# Antibody Fv variants against a Bacillaceae DUF1033 family protein

Target, a DUF1033 family protein from Bacillaceae: MESNWKVVKTKSDAEPWWFFENWERDIVEEWTFDNDVEAIEKYKEQIHHHRSLYPNMKAKHIHSIAFWNPEEIEFCEACDDDLQLFIGLILFKDGKPAEHLPSNELTEDLRDYITNQ

Starting Fv, numbered sequentially along each chain: VH: EVQLLESGGGLVQPGGSLRLSCAASGFTFDEFSMSWVRQAPGKGLEWVSSISGRATWIYYADSVKGRFTISRDNSKNTLYLQMNSLRAEDTAVYYCARDAGRSPSKFYGESVWGQGTTVTVSS VL: QAVLTQPASLSASPGASASLTCTLRSGISVDDYVVYWYQQKPGSPPQYLLRYLSDSRKQQGSGVPSRFSGSKDASANAGILLISGLQSEDEADYYCMIIDWMDYVFGGGTKLTVL

In silico complex, binder last:
Amino acid sequence: MESNWKVVKTKSDAEPWWFFENWERDIVEEWTFDNDVEAIEKYKEQIHHHRSLYPNMKAKHIHSIAFWNPEEIEFCEACDDDLQLFIGLILFKDGKPAEHLPSNELTEDLRDYITNQ
Amino acid sequence: EVQLLESGGGLVQPGGSLRLSCAASGFTFDEFSMSWVRQAPGKGLEWVSSISGRATWIYYADSVKGRFTISRDNSKNTLYLQMNSLRAEDTAVYYCARDAGRSPSKFYGESVWGQGTTVTVSS
Amino acid sequence: QAVLTQPASLSASPGASASLTCTLRSGISVDDYVVYWYQQKPGSPPQYLLRYLSDSRKQQGSGVPSRFSGSKDASANAGILLISGLQSEDEADYYCMIIDWMDYVFGGGTKLTVL
């Protein structure tokens, strides 16, 4: 039990990398793994899937990606304005975003996935 | 009315333990992440630990990791901080805080703080 | 290098404005963070004032006068708390805070004196 990996999918009026308070309430799916291979493969699978569904994608870091359709908005009465909706994908290692991954075949494949839209 | 009331502070020797409690009322407790923040005498604010509403996401400052354990009992609307292996530098007023809520674009919730409970670690 | 830097003190006259800065260290950008602001008077717990991400994504605490406002100076890599129309009761310590990957980071605080 040395590594706890998660892939987390959010649906929110904010990109996933903000980690606003109570952000867990925006989680719509999550997957937990005890190894990096399965976690990164799931993350890549989810990236590929959402690339095919959404016209817009932005990655803040290797571990945080937003997808959106400009037409998917939600009216906010309290704001008196429309809010852009985002699908977020986040890769976690040991409870934090997987920021400093070692350079190896697995992590380089992930970087290529993110940069080769 | 939103209220947070800390308890469990006191005088303890180095290496000792204390358990702080924070009784919450006036809001839906499990919808908010909660934090402990401390303030040493004459010093600024220092974050100690946070726990998500469902207690599935827990974080600690490096200075307390491995010694302190945050927890919550949502059925009792209570936040806890178990402090072990206490050191003189842990001497502070400990505040319970409800975090400000979700994304600013939703404009709901605000940070709410308790009155604090004093912990003194001294020989 | 501290993550957030605030000047230790600031003085301004009643009726004037005070601009309190919260500077982020090199390597991170203020544009990537919500900047939170708190007021603390002697003998009292901190009180939430406001949070600011952008002009369209901000929130004022209930009961906080509109003369308190947040902004950012991207060229200085800083969050800004502006207090206009200073009153004697605005004399307090002011802290900024950001959430950095689920870690809460406070600045060292600014003591505002109104004279």

All structures and effects on binding described here are a prediction model's estimates, and none was measured.

## CDR-L3

The first mutant, VL Trp101Val, replaced an indole that lay against target Trp17, Phe19, His61, His63 and Pro97. It was favored by the calculation and became the parent sequence. Valine kept only the target Phe19 and Pro97 contacts, so tryptophan may have fitted awkwardly despite touching more surface.

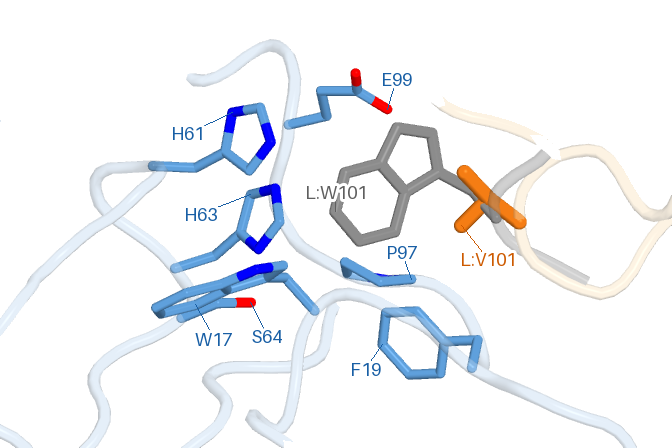
VL Trp101Val, old side chain gray and new orange, with target residues including Phe19, His63 and Pro97 in blue. These views use one predicted model apiece and draw its polar contacts as dashes; the text counts only contacts that most of the models share.

## CDR-H3

VH Ala100Tyr enlarged a residue whose backbone hydrogen-bonded to target Glu21 and Asn22. It ranked far worse than the parent sequence. The complex could not be modelled with confidence, perhaps because a ring had no room so close to the target.

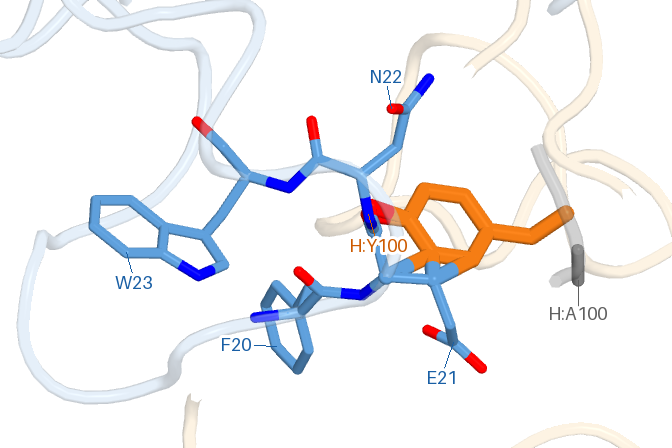
VH Ala100Tyr beside target Phe20, Glu21, Asn22 and Trp23.

VH Arg102Ser came with VH Gly109Glu. The arginine had touched target Phe20 and Glu21 and formed a salt bridge with Asp26, while the glycine had no lasting contact. The pair came out far ahead in the prediction and was carried forward. Serine stayed against target Phe20, and glutamate formed a salt bridge with target Arg25. A more negative loop probably suited Arg25, although neither mutation was tested alone.

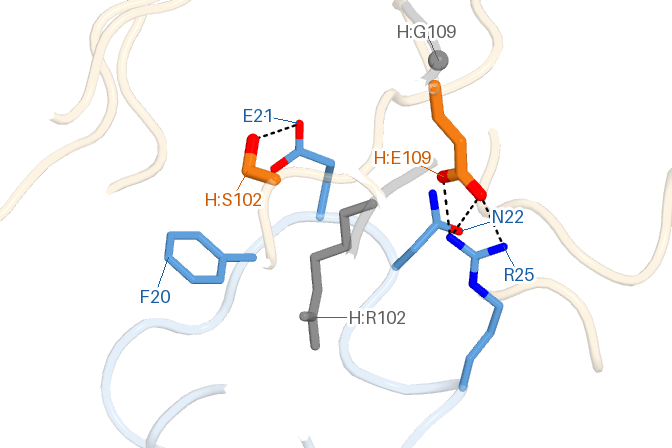
VH Arg102Ser and Gly109Glu near target Phe20 and Arg25, with the old binder laid onto the new pose.

VH Ser102Lys and Pro104Trp replaced a serine resting on target Phe20 and a proline against target Asp13 and Leu83. The calculation disfavored this mutant. Lysine found no steady partner, while tryptophan met target Phe20 and bonded to Asp13 through its backbone. Nearby VH Ser105 lost a hydrogen bond to target Asp13, suggesting that the added bulk disturbed the loop.

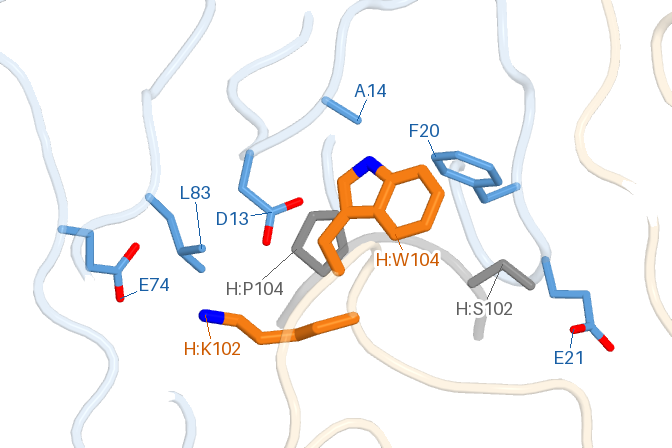
VH Ser102Lys and Pro104Trp with target Asp13, Phe20 and Leu83.

VH Ser105Phe altered a residue that hydrogen-bonded to target Asp13 through both backbone and hydroxyl. By the model, the mutant was less likely to bind. The ring reached target Cys79 and Leu83, but nonpolar contact apparently did not make up for the lost bonds.

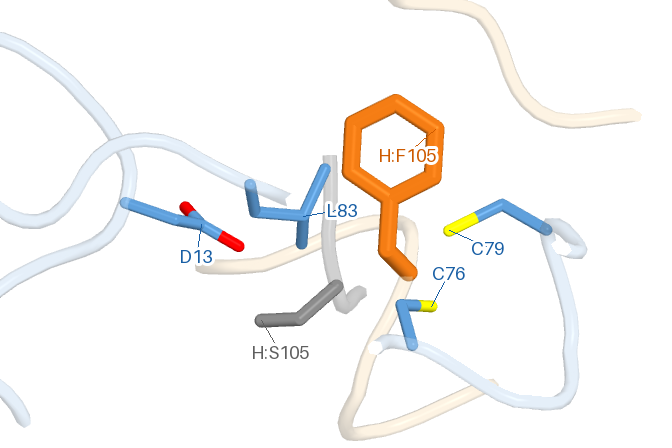
VH Ser105Phe among target Asp13, Cys76, Cys79 and Leu83.

VH Asp99Glu lengthened a residue that sat against target Glu21 and made a backbone hydrogen bond with Asn22. It came out behind in the prediction. Glutamate still bonded to target Asn22, but its charge lay near target Glu21 and Glu24, where repulsion was a likely cost.

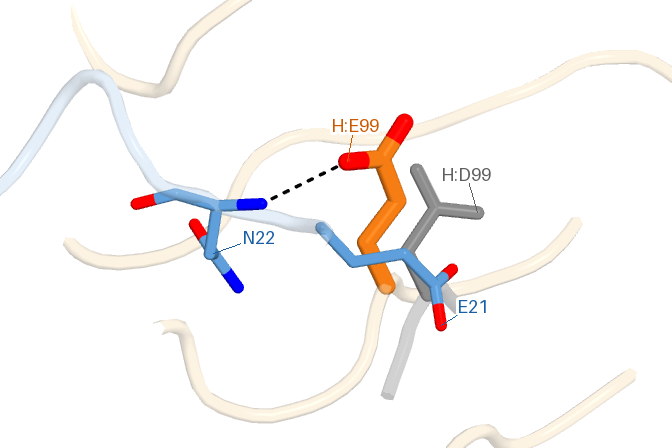
VH Asp99Glu next to target Glu21 and Asn22.

## CDR-H2 and CDR-H3

VH Ser52Tyr put a ring where serine had contacted target Glu24, and it ranked worse. Tyrosine touched the same glutamate, while VH Tyr59 lost its hydrogen bond to it, possibly through crowding.

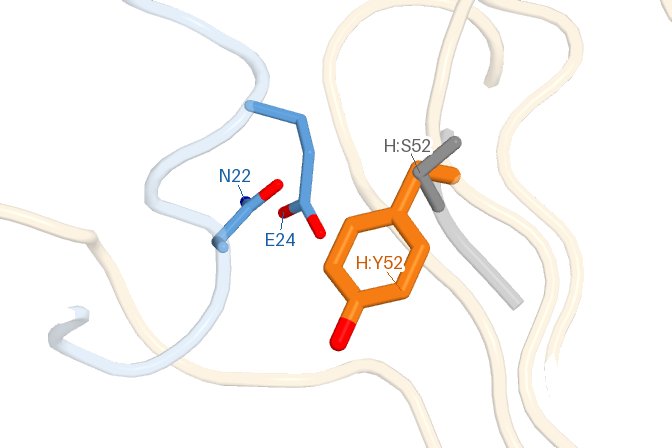
VH Ser52Tyr with target Asn22 and Glu24.

VH Ser102Tyr replaced the serine beside target Phe20 and was strongly disfavored by the calculation. Tyrosine kept that contact, but VH Asp99 lost its backbone bond with target Asn22, and VL Met102 left target Pro97. These modest shifts hardly explained so large a drop, though the position may need a small residue.

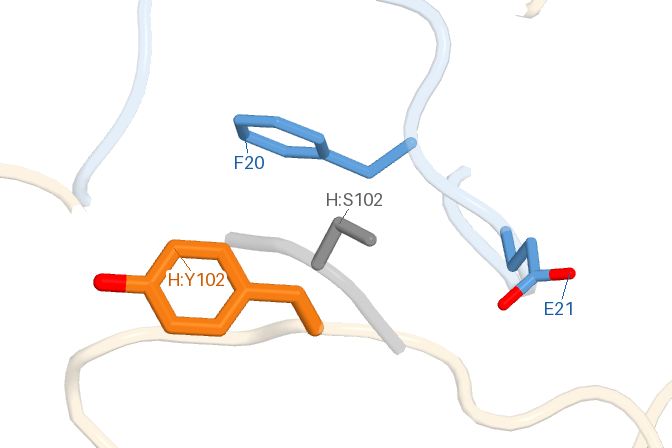
VH Ser102Tyr beside target Phe20 and Glu21.

## CDR-L1 and CDR-L3

VL Val34Lys and Asp103Ser changed a valine against target Phe20 and an aspartate salt-bridged to target Lys96. Together they fell far behind the parent sequence in the prediction. Lysine remained on target Phe20, and serine had no stable contact. Either the charge beside a nonpolar ring or the missing salt bridge could have been responsible.

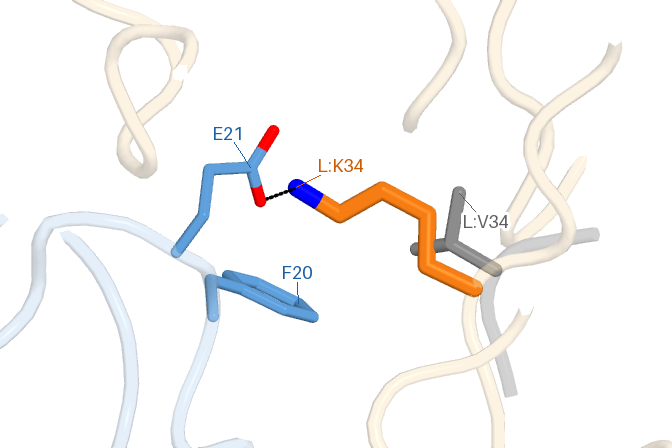
VL Val34Lys near target Phe20 and Glu21.

## CDR-H3 and the VL framework

VH Asp99Leu removed the acid beside target Glu21 and Asn22. This mutant ranked worse. Leucine only grazed target Glu21 and lost the bond with Asn22, suggesting that a branched hydrocarbon fitted this polar site poorly.

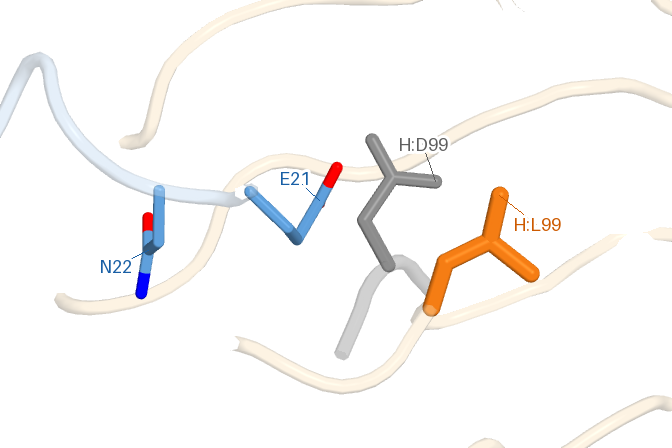
VH Asp99Leu alongside target Glu21 and Asn22.

VH Asp99Ser shortened the same aspartate, while VH Ser102Arg restored the starting residue where serine had touched target Phe20. The model made this combination less likely to bind. The new serine stayed against target Glu21. Arginine paired with target Asp26 but also pressed against target Arg25, which lost its salt bridge to VH Glu109, so like charges may have contributed.

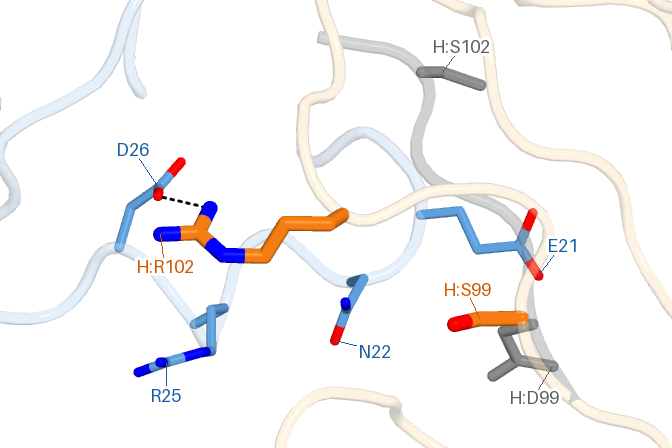
VH Asp99Ser and Ser102Arg near target Glu21, Arg25 and Asp26, with the old binder laid onto the new pose.

VH Ser103Thr was paired with VL Arg51Leu. The serine had hydrogen-bonded to target Asp13 and touched Phe20, whereas the framework arginine had no consistent contact. The mutant was disfavored by the calculation. Threonine kept the bond and leucine made no steady contact, but VH positions 102 and 103 both left target Phe20. The cost could not be assigned to either mutation.

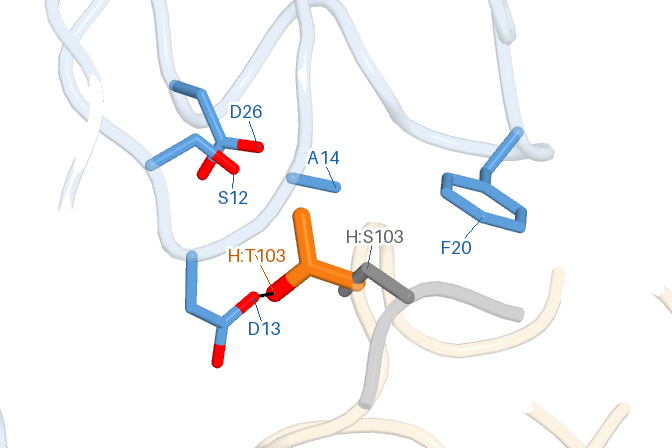
VH Ser103Thr with target Asp13, Phe20 and Asp26.

## CDR-H3 and CDR-L3

VH Phe107Leu and VL Val101Tyr replaced a phenylalanine with no regular partner and the valine on target Phe19 and Pro97. This mutant ranked better and became the parent sequence. Leucine settled against target Ala78 and Cys79, while tyrosine kept target Pro97 and hydrogen-bonded to His63 and Glu99. The nonpolar contact may have helped, as may a hydroxyl that both valine and tryptophan lacked.

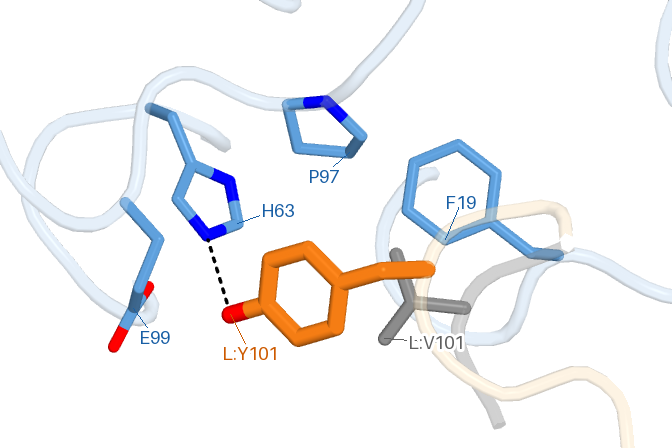
VL Val101Tyr among target Phe19, His63, Pro97 and Glu99.

## CDR-H2 and the VL framework

VH Ser52Tyr was combined with VL Arg51Lys. In this parent sequence the serine touched target Glu24, and the arginine now lay on target Phe20. The pair came out behind in the prediction. Tyrosine bonded to the backbone of target Glu24 and reached Arg25, but lysine lost contact, and VH Glu31 and Ser33 gave up bonds with target Asn22. Since tyrosine had also ranked worse alone, its bulk plausibly contributed.

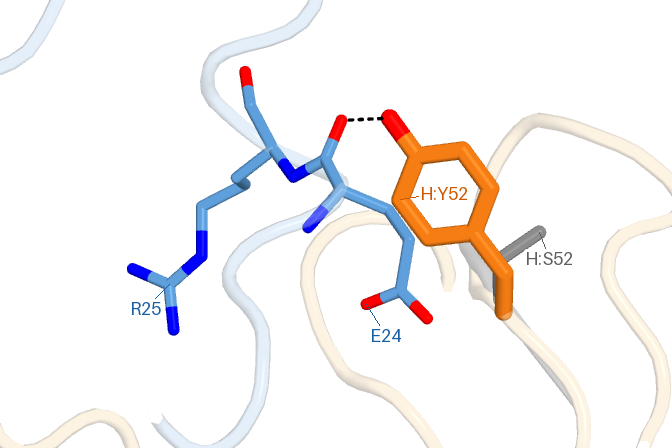
VH Ser52Tyr beside target Glu24 and Arg25.

## The whole interface

The best design carried VH Arg102Ser, Phe107Leu and Gly109Glu with VL Trp101Tyr. It ranked far better than the start, and its interface was predicted with confidence.

Its sequence: VH: EVQLLESGGGLVQPGGSLRLSCAASGFTFDEFSMSWVRQAPGKGLEWVSSISGRATWIYYADSVKGRFTISRDNSKNTLYLQMNSLRAEDTAVYYCARDAGSSPSKLYEESVWGQGTTVTVSS VL: QAVLTQPASLSASPGASASLTCTLRSGISVDDYVVYWYQQKPGSPPQYLLRYLSDSRKQQGSGVPSRFSGSKDASANAGILLISGLQSEDEADYYCMIIDYMDYVFGGGTKLTVL

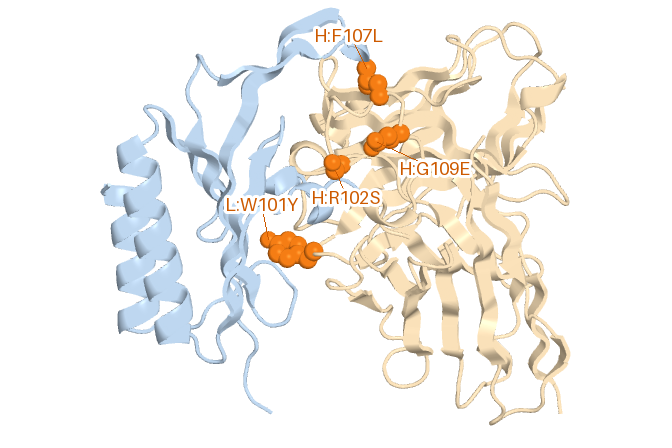
The final complex, target pale blue and binder pale orange, with side chains that differ from the start as orange spheres.

The predictions favored compact residues facing target Asp13 and the stretch from Phe20 to Asp26: serines at VH 52, 102 and 105, alanine at VH 100 and aspartate at VH 99. With less certainty, because they changed only in pairs, they also favored Ser103, Pro104 and Leu107 in VH, nonpolar Val34 and hydrogen-bonding Tyr101 in VL, and acids at VH 109 and VL 103 opposite target Arg25 and Lys96.

VH Trp57 covered a largely nonpolar patch including target Val8, Trp23, Ile27 and Phe92, and VL Met102 lay on target Phe19 and Trp23, though neither binder position was varied. The calculations argued most clearly against aromatic rings at VH 52, 100, 102 and 105, and against a longer acid or leucine at VH 99. Mutants with added positive charge at VH 102 or VL 34 were also disfavored, each alongside a second mutation.